Designing a minibinder against a bacterial aldolase

The site on this target, a putative bacterial 4-hydroxy-4-methyl-2-oxoglutarate aldolase, posed a problem of mixed chemistry. Its helices and loops placed valine, isoleucine and methionine beside histidine and charged side chains, so a binder had to cover oily surface without stranding polar groups away from water.

Target sequence: MSFEKYRARLEKLSSTNIADALDTYGLKGATYGIRPIWEGAGKIVGEAVTVKITAAGLTKGKNHLGVKAIDLAKPGDVIIIDNGGRLDTSCWGGILANGAKMKGINGVVIDGACRDVDDYVDIKFPVYSRGAVVATARGRIMEEATNVMIQFAGVQVRPGDIVFGDRSGVVVIPREKLEEVVVKAEELYEKEEAMVAEIRAGKSMLEVDNKYSYEKMLNK

Starting minibinder, 86 residues: MEEEFKKMYKRFAEIKKNMENYSEEEKEKLKKESRKELKKFFKKLDFSGKDKYIHKGKGMYLLITVYMLFDDDELFEELEDYLENN

The two are predicted to dock like this:
């Protein structure tokens, strides 16, 4: 419930606003190399349900990849998958996306690859990844664990952390820092809007930059 | 078809609610019954027209629900393939 009061506020922000706010607090949340796999995927915001993947081998996985995450997730959650950035196999596909959509999951973000992109387009399900491949997960990878701490594109992610995605990529907010980060990101957003408005009104870039840099100096 | 999905979800929700109260014999009986029931239901699904993805999504979610109850790998793979191929 407390997250839901932040959802609408976050949806007005950009990943850049949030990343800059995280930097202000020395928090590591900006990822790299992960983008919406299709143009209309749109912005996603939700609490993390995590999936940890490892290579297939003598130890067999206990669950079909992604199934437990869909079962555990609540409507509005985002599934976040650590496949170590692998591009040689998919770890998400069209049938899982169909199931997740019906549960009201807001989207999936993948440090790795996915397949069946046309299905995501057809059902309008947001998927972010490093790319698309055709190869199935069967026999190549397995789910190691669900809803545990993971590394996602260089960022520590715990279950319940906040996942934010837009066209620039994915940023993760530690749950305990949600209020601080949102407030700061909103301040940065407002400043940015004011600067852009003055530029669009015809003021010089130098003039606008000096105005806002001078104010920063005065507020030390 | 929507009414039939609701009936199936309700049935498995009731099984889930009572799962810890069933004996091992009862769980095995339920698993066998659920396998037959789910296969029969999936054969009724209509994948033509505009409702194709709704039926695939609801079918997949139902399959996940049953899988989490009974851990039936063979059924899951069979019915997942069925959804994928239609």
């Amino acid at each position: 419930m407390s997250f839901e009061k932040y959802r609408a506020r976050l949806e007005k922000l950009s990943s850049t606003n949030i990343a800059d706010a995280l930097d202000t607090y020395g928090l590591k949340g900006a990822t790299y190399g992960i983008r919406p796999i299709w143009e209309g995927a749109g912005k996603i915001v939700g609490e993390a349900v995590t999936v940890k993947i490892t290579a297939a081998g003598l130890t067999k996985g206990k669950n079909h990849l992604g199934v437990k995450a869909i079962d555990l997730a609540k409507p509005g959650d985002v599934i976040i998958i650590d496949n170590g950035g692998r591009l040689d196999t998919s770890c998400w596909g069209g049938i899982l996306a169909n199931g997740a959509k019906m549960k009201g999951i807001n989207g999936v973000v993948i440090d790795g690859a996915c397949r069946d992109v046309d299905d995501y387009v057809d059902i309008k399900f947001p998927v972010y990844s490093r790319g698309a491949v055709v190869a199935t997960a069967r026999g190549r990878i397995m789910e190691e664990a669900t809803n545990v701490m993971i590394q996602f594109a260089g960022v520590q992610v715990r279950p319940g952390d906040i996942v934010f995605g837009d066209r620039s990529g994915v940023v993760v907010i530690p749950r305990e820092k949600l209020e601080e980060v949102v407030v700061k990101a909103e301040e940065l957003y407002e400043k940015e809007e004011a600067m852009v408005a003055e530029i669009r009104a015809g003021k010089s870039m130098l003039e606008v930059d000096n105005k806002y840099s001078y104010e920063k100096m005065l507020n030390k | 078809m929507e009414e039939e999905f609701k009936k199936m979800y309700k049935r498995f929700a009731e099984i889930k609610k009572n799962m810890e109260n069933y004996s091992e014999e009862e769980k095995e009986k339920l698993k066998k019954e659920s396998r037959k029931e789910l296969k029969k239901f999936f054969k009724k699904l209509d994948f033509s027209g505009k409702d194709k993805y709704i039926h695939k999504g609801k079918g997949m979610y139902l399959l996940i629900t049953v899988y989490m109850l009974f851990d039936d790998d063979e059924l899951f793979e069979e019915l997942e393939d069925y959804l994928e191929n239609n």

All structures and shifts in binding described here were computed, and none was checked by experiment.

In the starting model, the binder met the target mainly through its third and fourth helices. Each candidate carried one or two changes to the binder and was compared with the incumbent, the best design up to that point.

1. Candidate G57S+Y61S had an unfavorable predicted effect on binding. In helix 3, binder G57 had grazed target N98, G99 and M102, while Y61 had rested against target K103. The double serine variant could not be placed reliably and was dropped. Crowding at position 57 or lost packing at 61 could have been responsible.

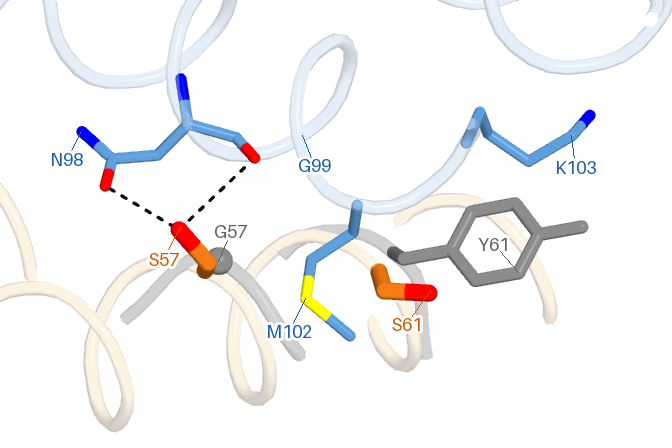
G57S+Y61S near target N98, G99, M102 and K103, with old side chains gray, new ones orange and target residues blue. Throughout, dashed lines are the polar contacts of just the one model drawn; some don't hold up in repeat predictions, and the text doesn't count them.

2. Under K58Y+M68D, interaction with the target was predicted to be strongly disfavored. Binder K58 had touched target M102, and M68, further along helix 3, had lain against target K68 and D71. No dependable pose emerged, and the incumbent stayed. Aspartate may have sacrificed packing while bringing a repelling charge toward target D71.

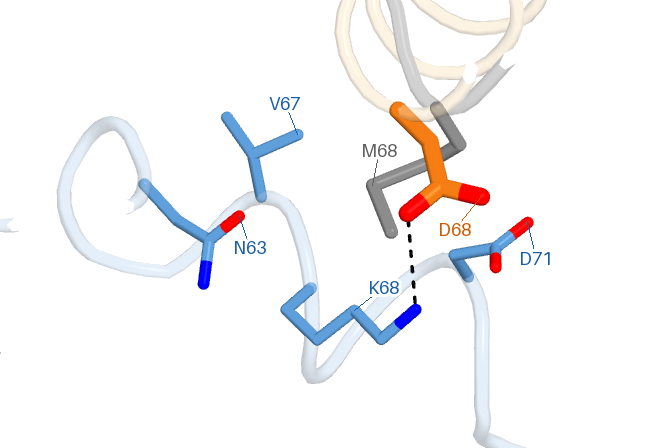
M68D with target N63, V67, K68 and D71.

3. D81Y+L83V left the binder's modelled hold about as it was. In helix 4, D81 had formed a salt bridge with target R138 and L83 had met target I95, but neither replacement kept a steady contact. Gains elsewhere at target M102 and N98 may have offset these losses and others at target G99 and H64. Neither change was kept.

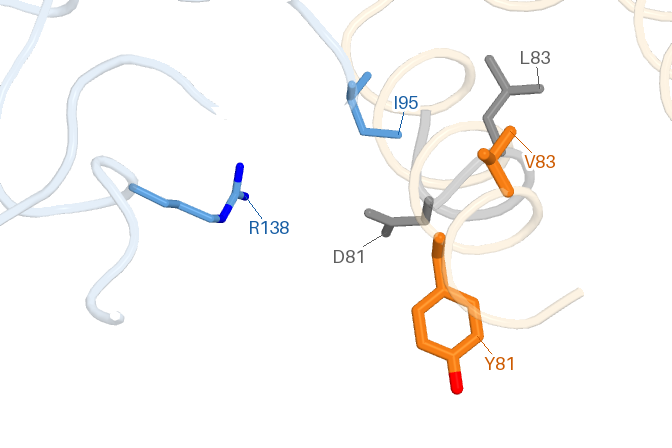
D81Y+L83V with target I95 and R138.

4. For M60L+D73Y, the computed effect on binding was strongly unfavorable. Binder M60 in helix 3 had covered target I95 and G99, and D73 in helix 4 had hydrogen-bonded to target H64. The candidate gave no trustworthy pose and was discarded. Branched leucine may have fitted less well than flexible methionine, or bulky tyrosine may have broken the hydrogen bond.

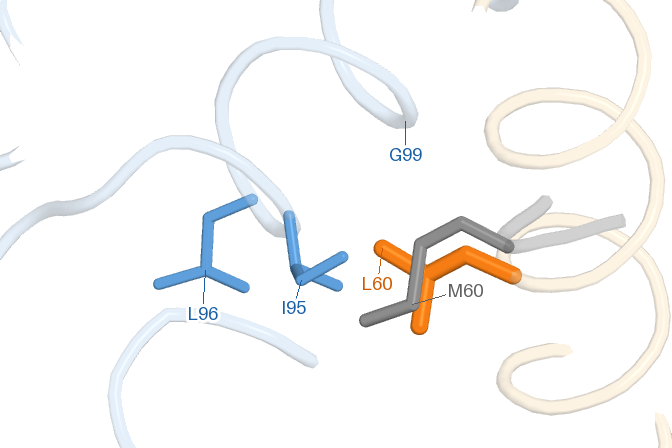
M60L with target I95, L96 and G99.

5. Under Y53N, interaction with the target was predicted to be strongly favored. The helix 3 tyrosine had hydrogen-bonded to target D122 and leaned on D122 and I123. Asparagine kept that bond and the I123 contact, and also packed against and hydrogen-bonded to target N98. Elsewhere, binder F5 and Y61 reached target M102 and binder K56 reached target N98, although binder E84 lost its salt bridge to target R115. The smaller side chain plausibly let the binder settle closer. This candidate became the incumbent.

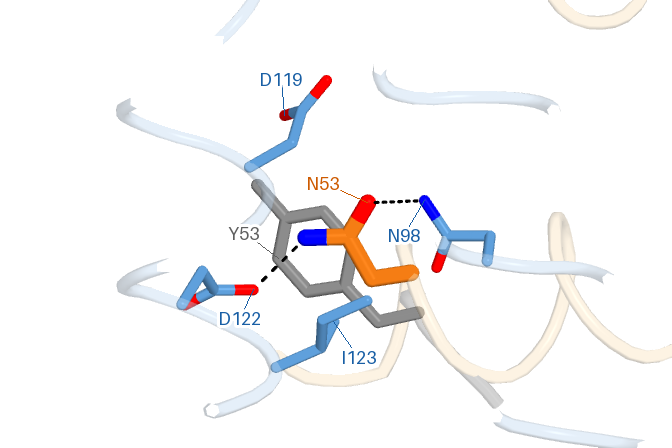
Y53N with target N98, D119, D122 and I123.

6. Y61L+F76Y left the predicted hold tighter than the incumbent's. Leucine in helix 3 met target M102 and K103, as tyrosine had, and the ring at 76 in helix 4 stayed against target H64 and V67. Binder N53 lost its contacts with target N98. The contacts did not explain the gain, and neither change could be credited alone. Both were carried forward with Y53N.

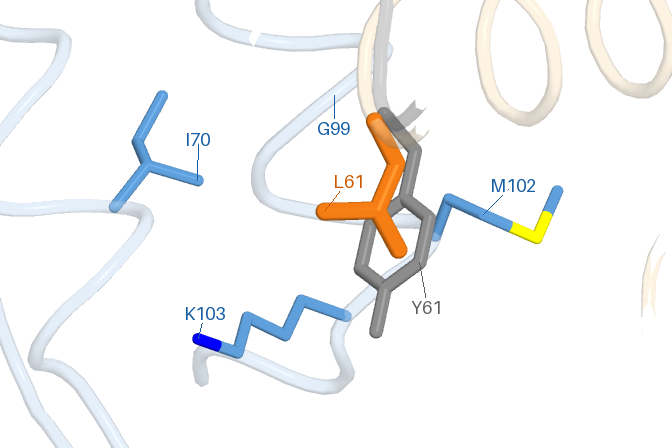
Y61L with target I70, G99, M102 and K103.

7. Candidate K16E+Y76H had a strongly unfavorable predicted effect on binding. K16 in helix 1 had formed a salt bridge with target D71, and Y76 had covered target H64 and V67. The variant lacked a reliable pose and was rejected. Charge reversal could have turned attraction into repulsion, while histidine offered a smaller, more polar ring.

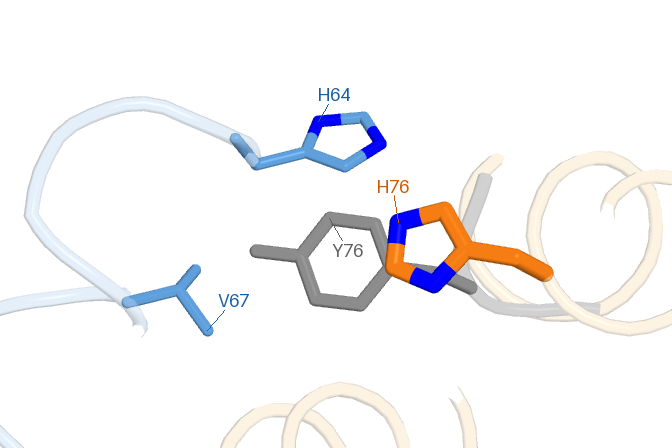
Y76H with target H64 and V67.

8. Under E77A, interaction with the target was expected to be essentially unaffected. The helix 4 glutamate had rested on target H64, whereas alanine made no lasting contact, suggesting that this contact contributed little. The incumbent stood.

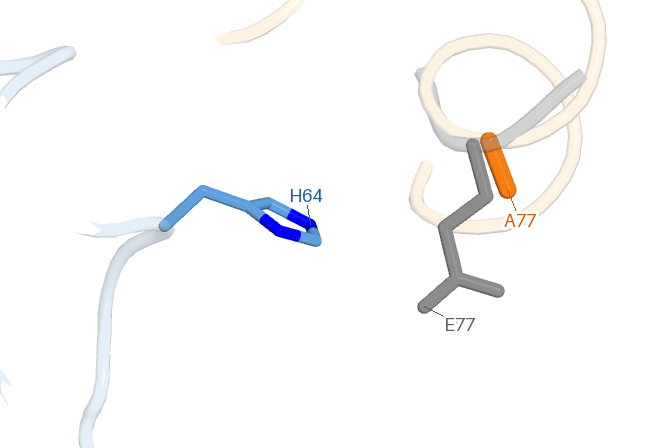
E77A with target H64.

9. L61T left the modelled hold far looser. Leucine had packed against target M102 and K103, but threonine only brushed target G99 and M102. Binder N53 regained its contacts with target N98 without making up the loss. Threonine was probably too short and polar to fill this space, and leucine stayed.

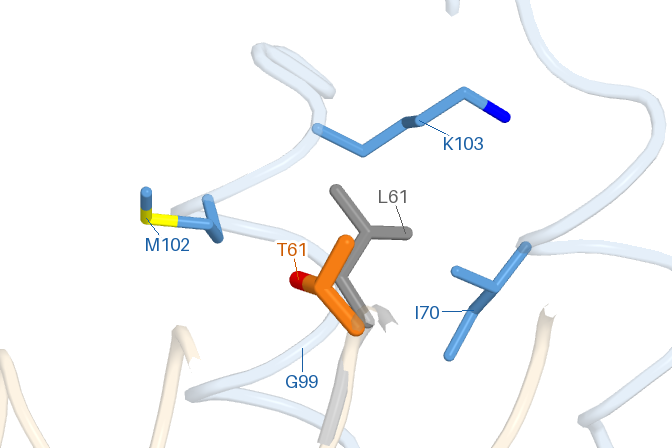
L61T with target I70, G99, M102 and K103.

10. For L61K+L83Y, the computed effect on binding was strongly unfavorable. Binder L61 had lain against target M102 and K103, and binder L83 against target I95. No convincing arrangement was found, and both leucines were retained. Lysine may have been repelled by target K103, or tyrosine may have crowded target I95.

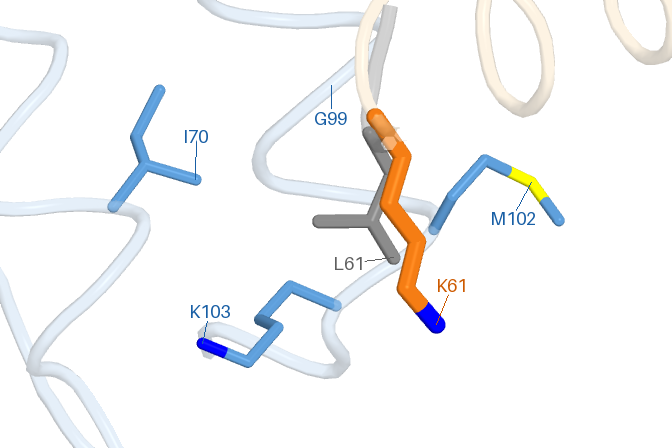
L61K with target I70, G99, M102 and K103.

11. Under K16H+Y67H, interaction with the target was predicted to be disfavored. Position 16 lost its salt bridge to target D71. In helix 3, Y67 had hydrogen-bonded to the backbone of target K62 and covered target H64 and V67, but histidine kept only the H64 contact. Losses at either position could have mattered, and the incumbent remained.

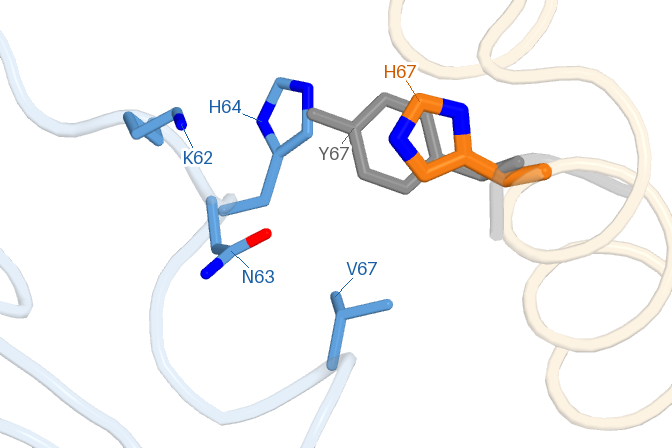
Y67H with target K62, N63, H64 and V67.

12. E77L left the predicted hold much as it was. Leucine touched target H64 just as glutamate had, and binder E80 gained a salt bridge to target R138 without evident benefit. As with alanine, position 77 appeared tolerant. The change was not adopted.

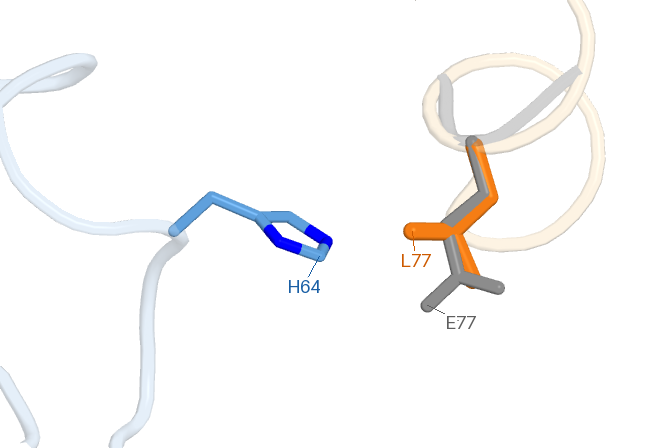
E77L with target H64.

13. Candidate G57I+Y67K had a strongly unfavorable predicted effect on binding. It could not be positioned with confidence and was dropped. Isoleucine may have found no room where glycine had skimmed target N98, G99 and M102. Lysine also removed the ring that had covered target H64 and V67, putting the hydrogen bond to target K62 at risk.

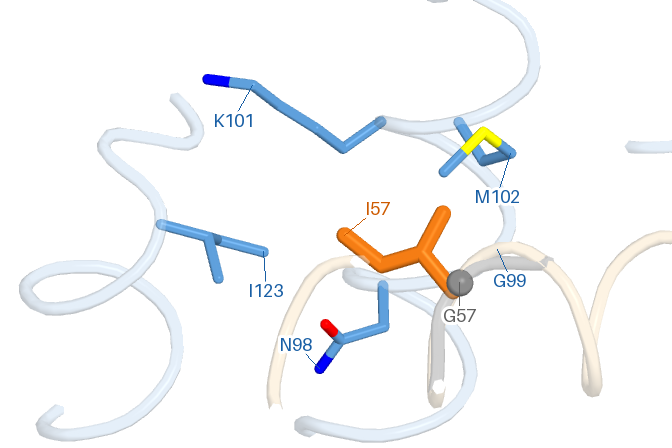
G57I, laid onto the earlier design's pose, with target N98, G99, K101, M102 and I123.

14. Under K56S+Y76S, interaction with the target was computed to be strongly disfavored. K56 in helix 3 had leaned on target N98, and Y76 on target H64 and V67. The serines may have been too short to reach these partners, though no reliable pose was available to show it. The incumbent was retained.

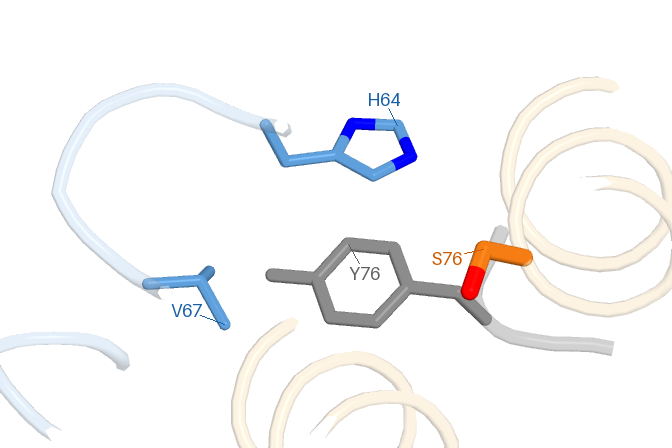
Y76S with target H64 and V67.

15. L61F+E84D left the modelled hold far looser. Phenylalanine still met target M102 and K103. Aspartate in helix 4 kept glutamate's contact with target I95 and no longer sat near the like charge of target D116. However, binder K16 lost its salt bridge to target D71. The rigid ring might have shifted the binder, but the contacts did not fully explain so large a decline. Neither change was kept.

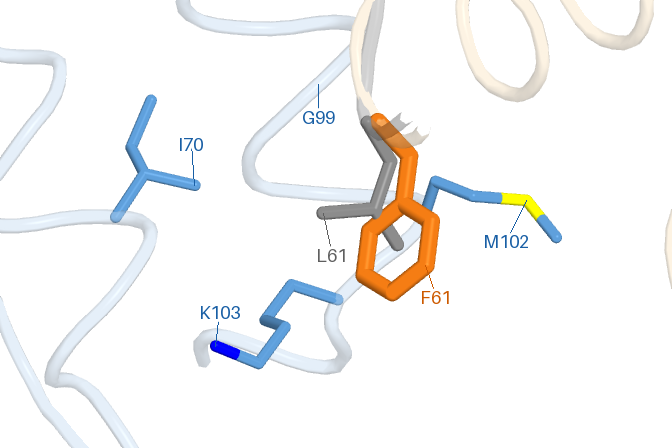
L61F with target I70, G99, M102 and K103.

16. For K58Y+Y76F, the predicted effect on binding was roughly neutral. Position 58 still touched target M102, position 76 still covered target H64 and V67, and binder N53 recovered hydrogen bonds to target N98 and D122. The incumbent stayed. This tolerance hinted that M68D had driven the loss in candidate 2 and that the hydroxyl at 76 mattered little, although the paired changes could have offset each other.

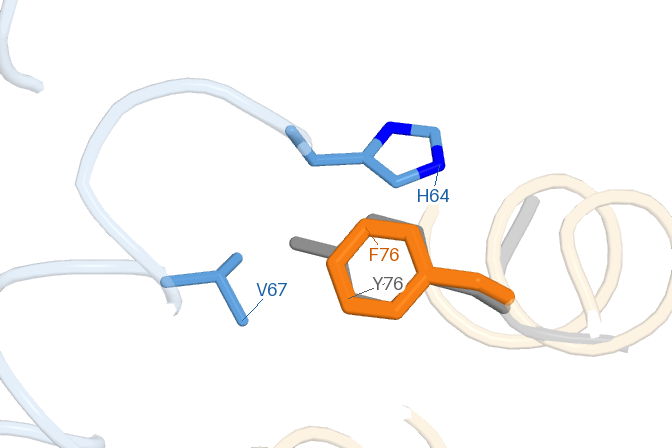
Y76F with target H64 and V67.

The best design overall was candidate 6, carrying Y53N+Y61L+F76Y. It had a confidently modelled interface and was predicted to bind far better than the starting design.

Final sequence: MEEEFKKMYKRFAEIKKNMENYSEEEKEKLKKESRKELKKFFKKLDFSGKDKNIHKGKGMLLLITVYMLFDDDELYEELEDYLENN

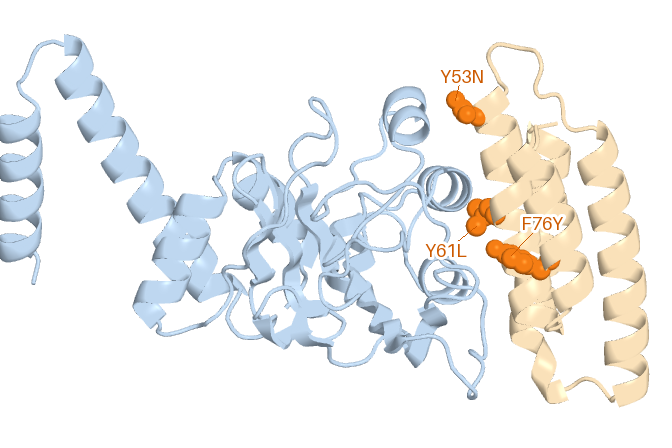
The whole final complex, with the target pale blue, the binder pale orange and side chains that differ from the start as orange spheres.

For this target, the predictions favored closely fitted nonpolar side chains along binder helix 3: M60 against target I95 and G99, L61 against target M102 and K103, and I64 and M68 around target V67. Aromatic rings at binder positions 67 and 76 covered target H64 and V67, with tyrosine at 67 adding a backbone hydrogen bond and either tyrosine or phenylalanine apparently serving at 76. Binder K16 and D73 supplied polar partners for target D71 and H64, respectively.

The clearest predicted preferences, each isolated by a single change, were asparagine over tyrosine at 53 and leucine over threonine at 61. Position 77 was permissive, and salt bridges to target R138 seemed dispensable. Less certainly, since the changes came in pairs, the predictions argued against enlarging G57, placing an acid at 16 or 68, putting serine, lysine or phenylalanine at 61, and trading the rings at 67 and 76 for smaller polar or charged side chains.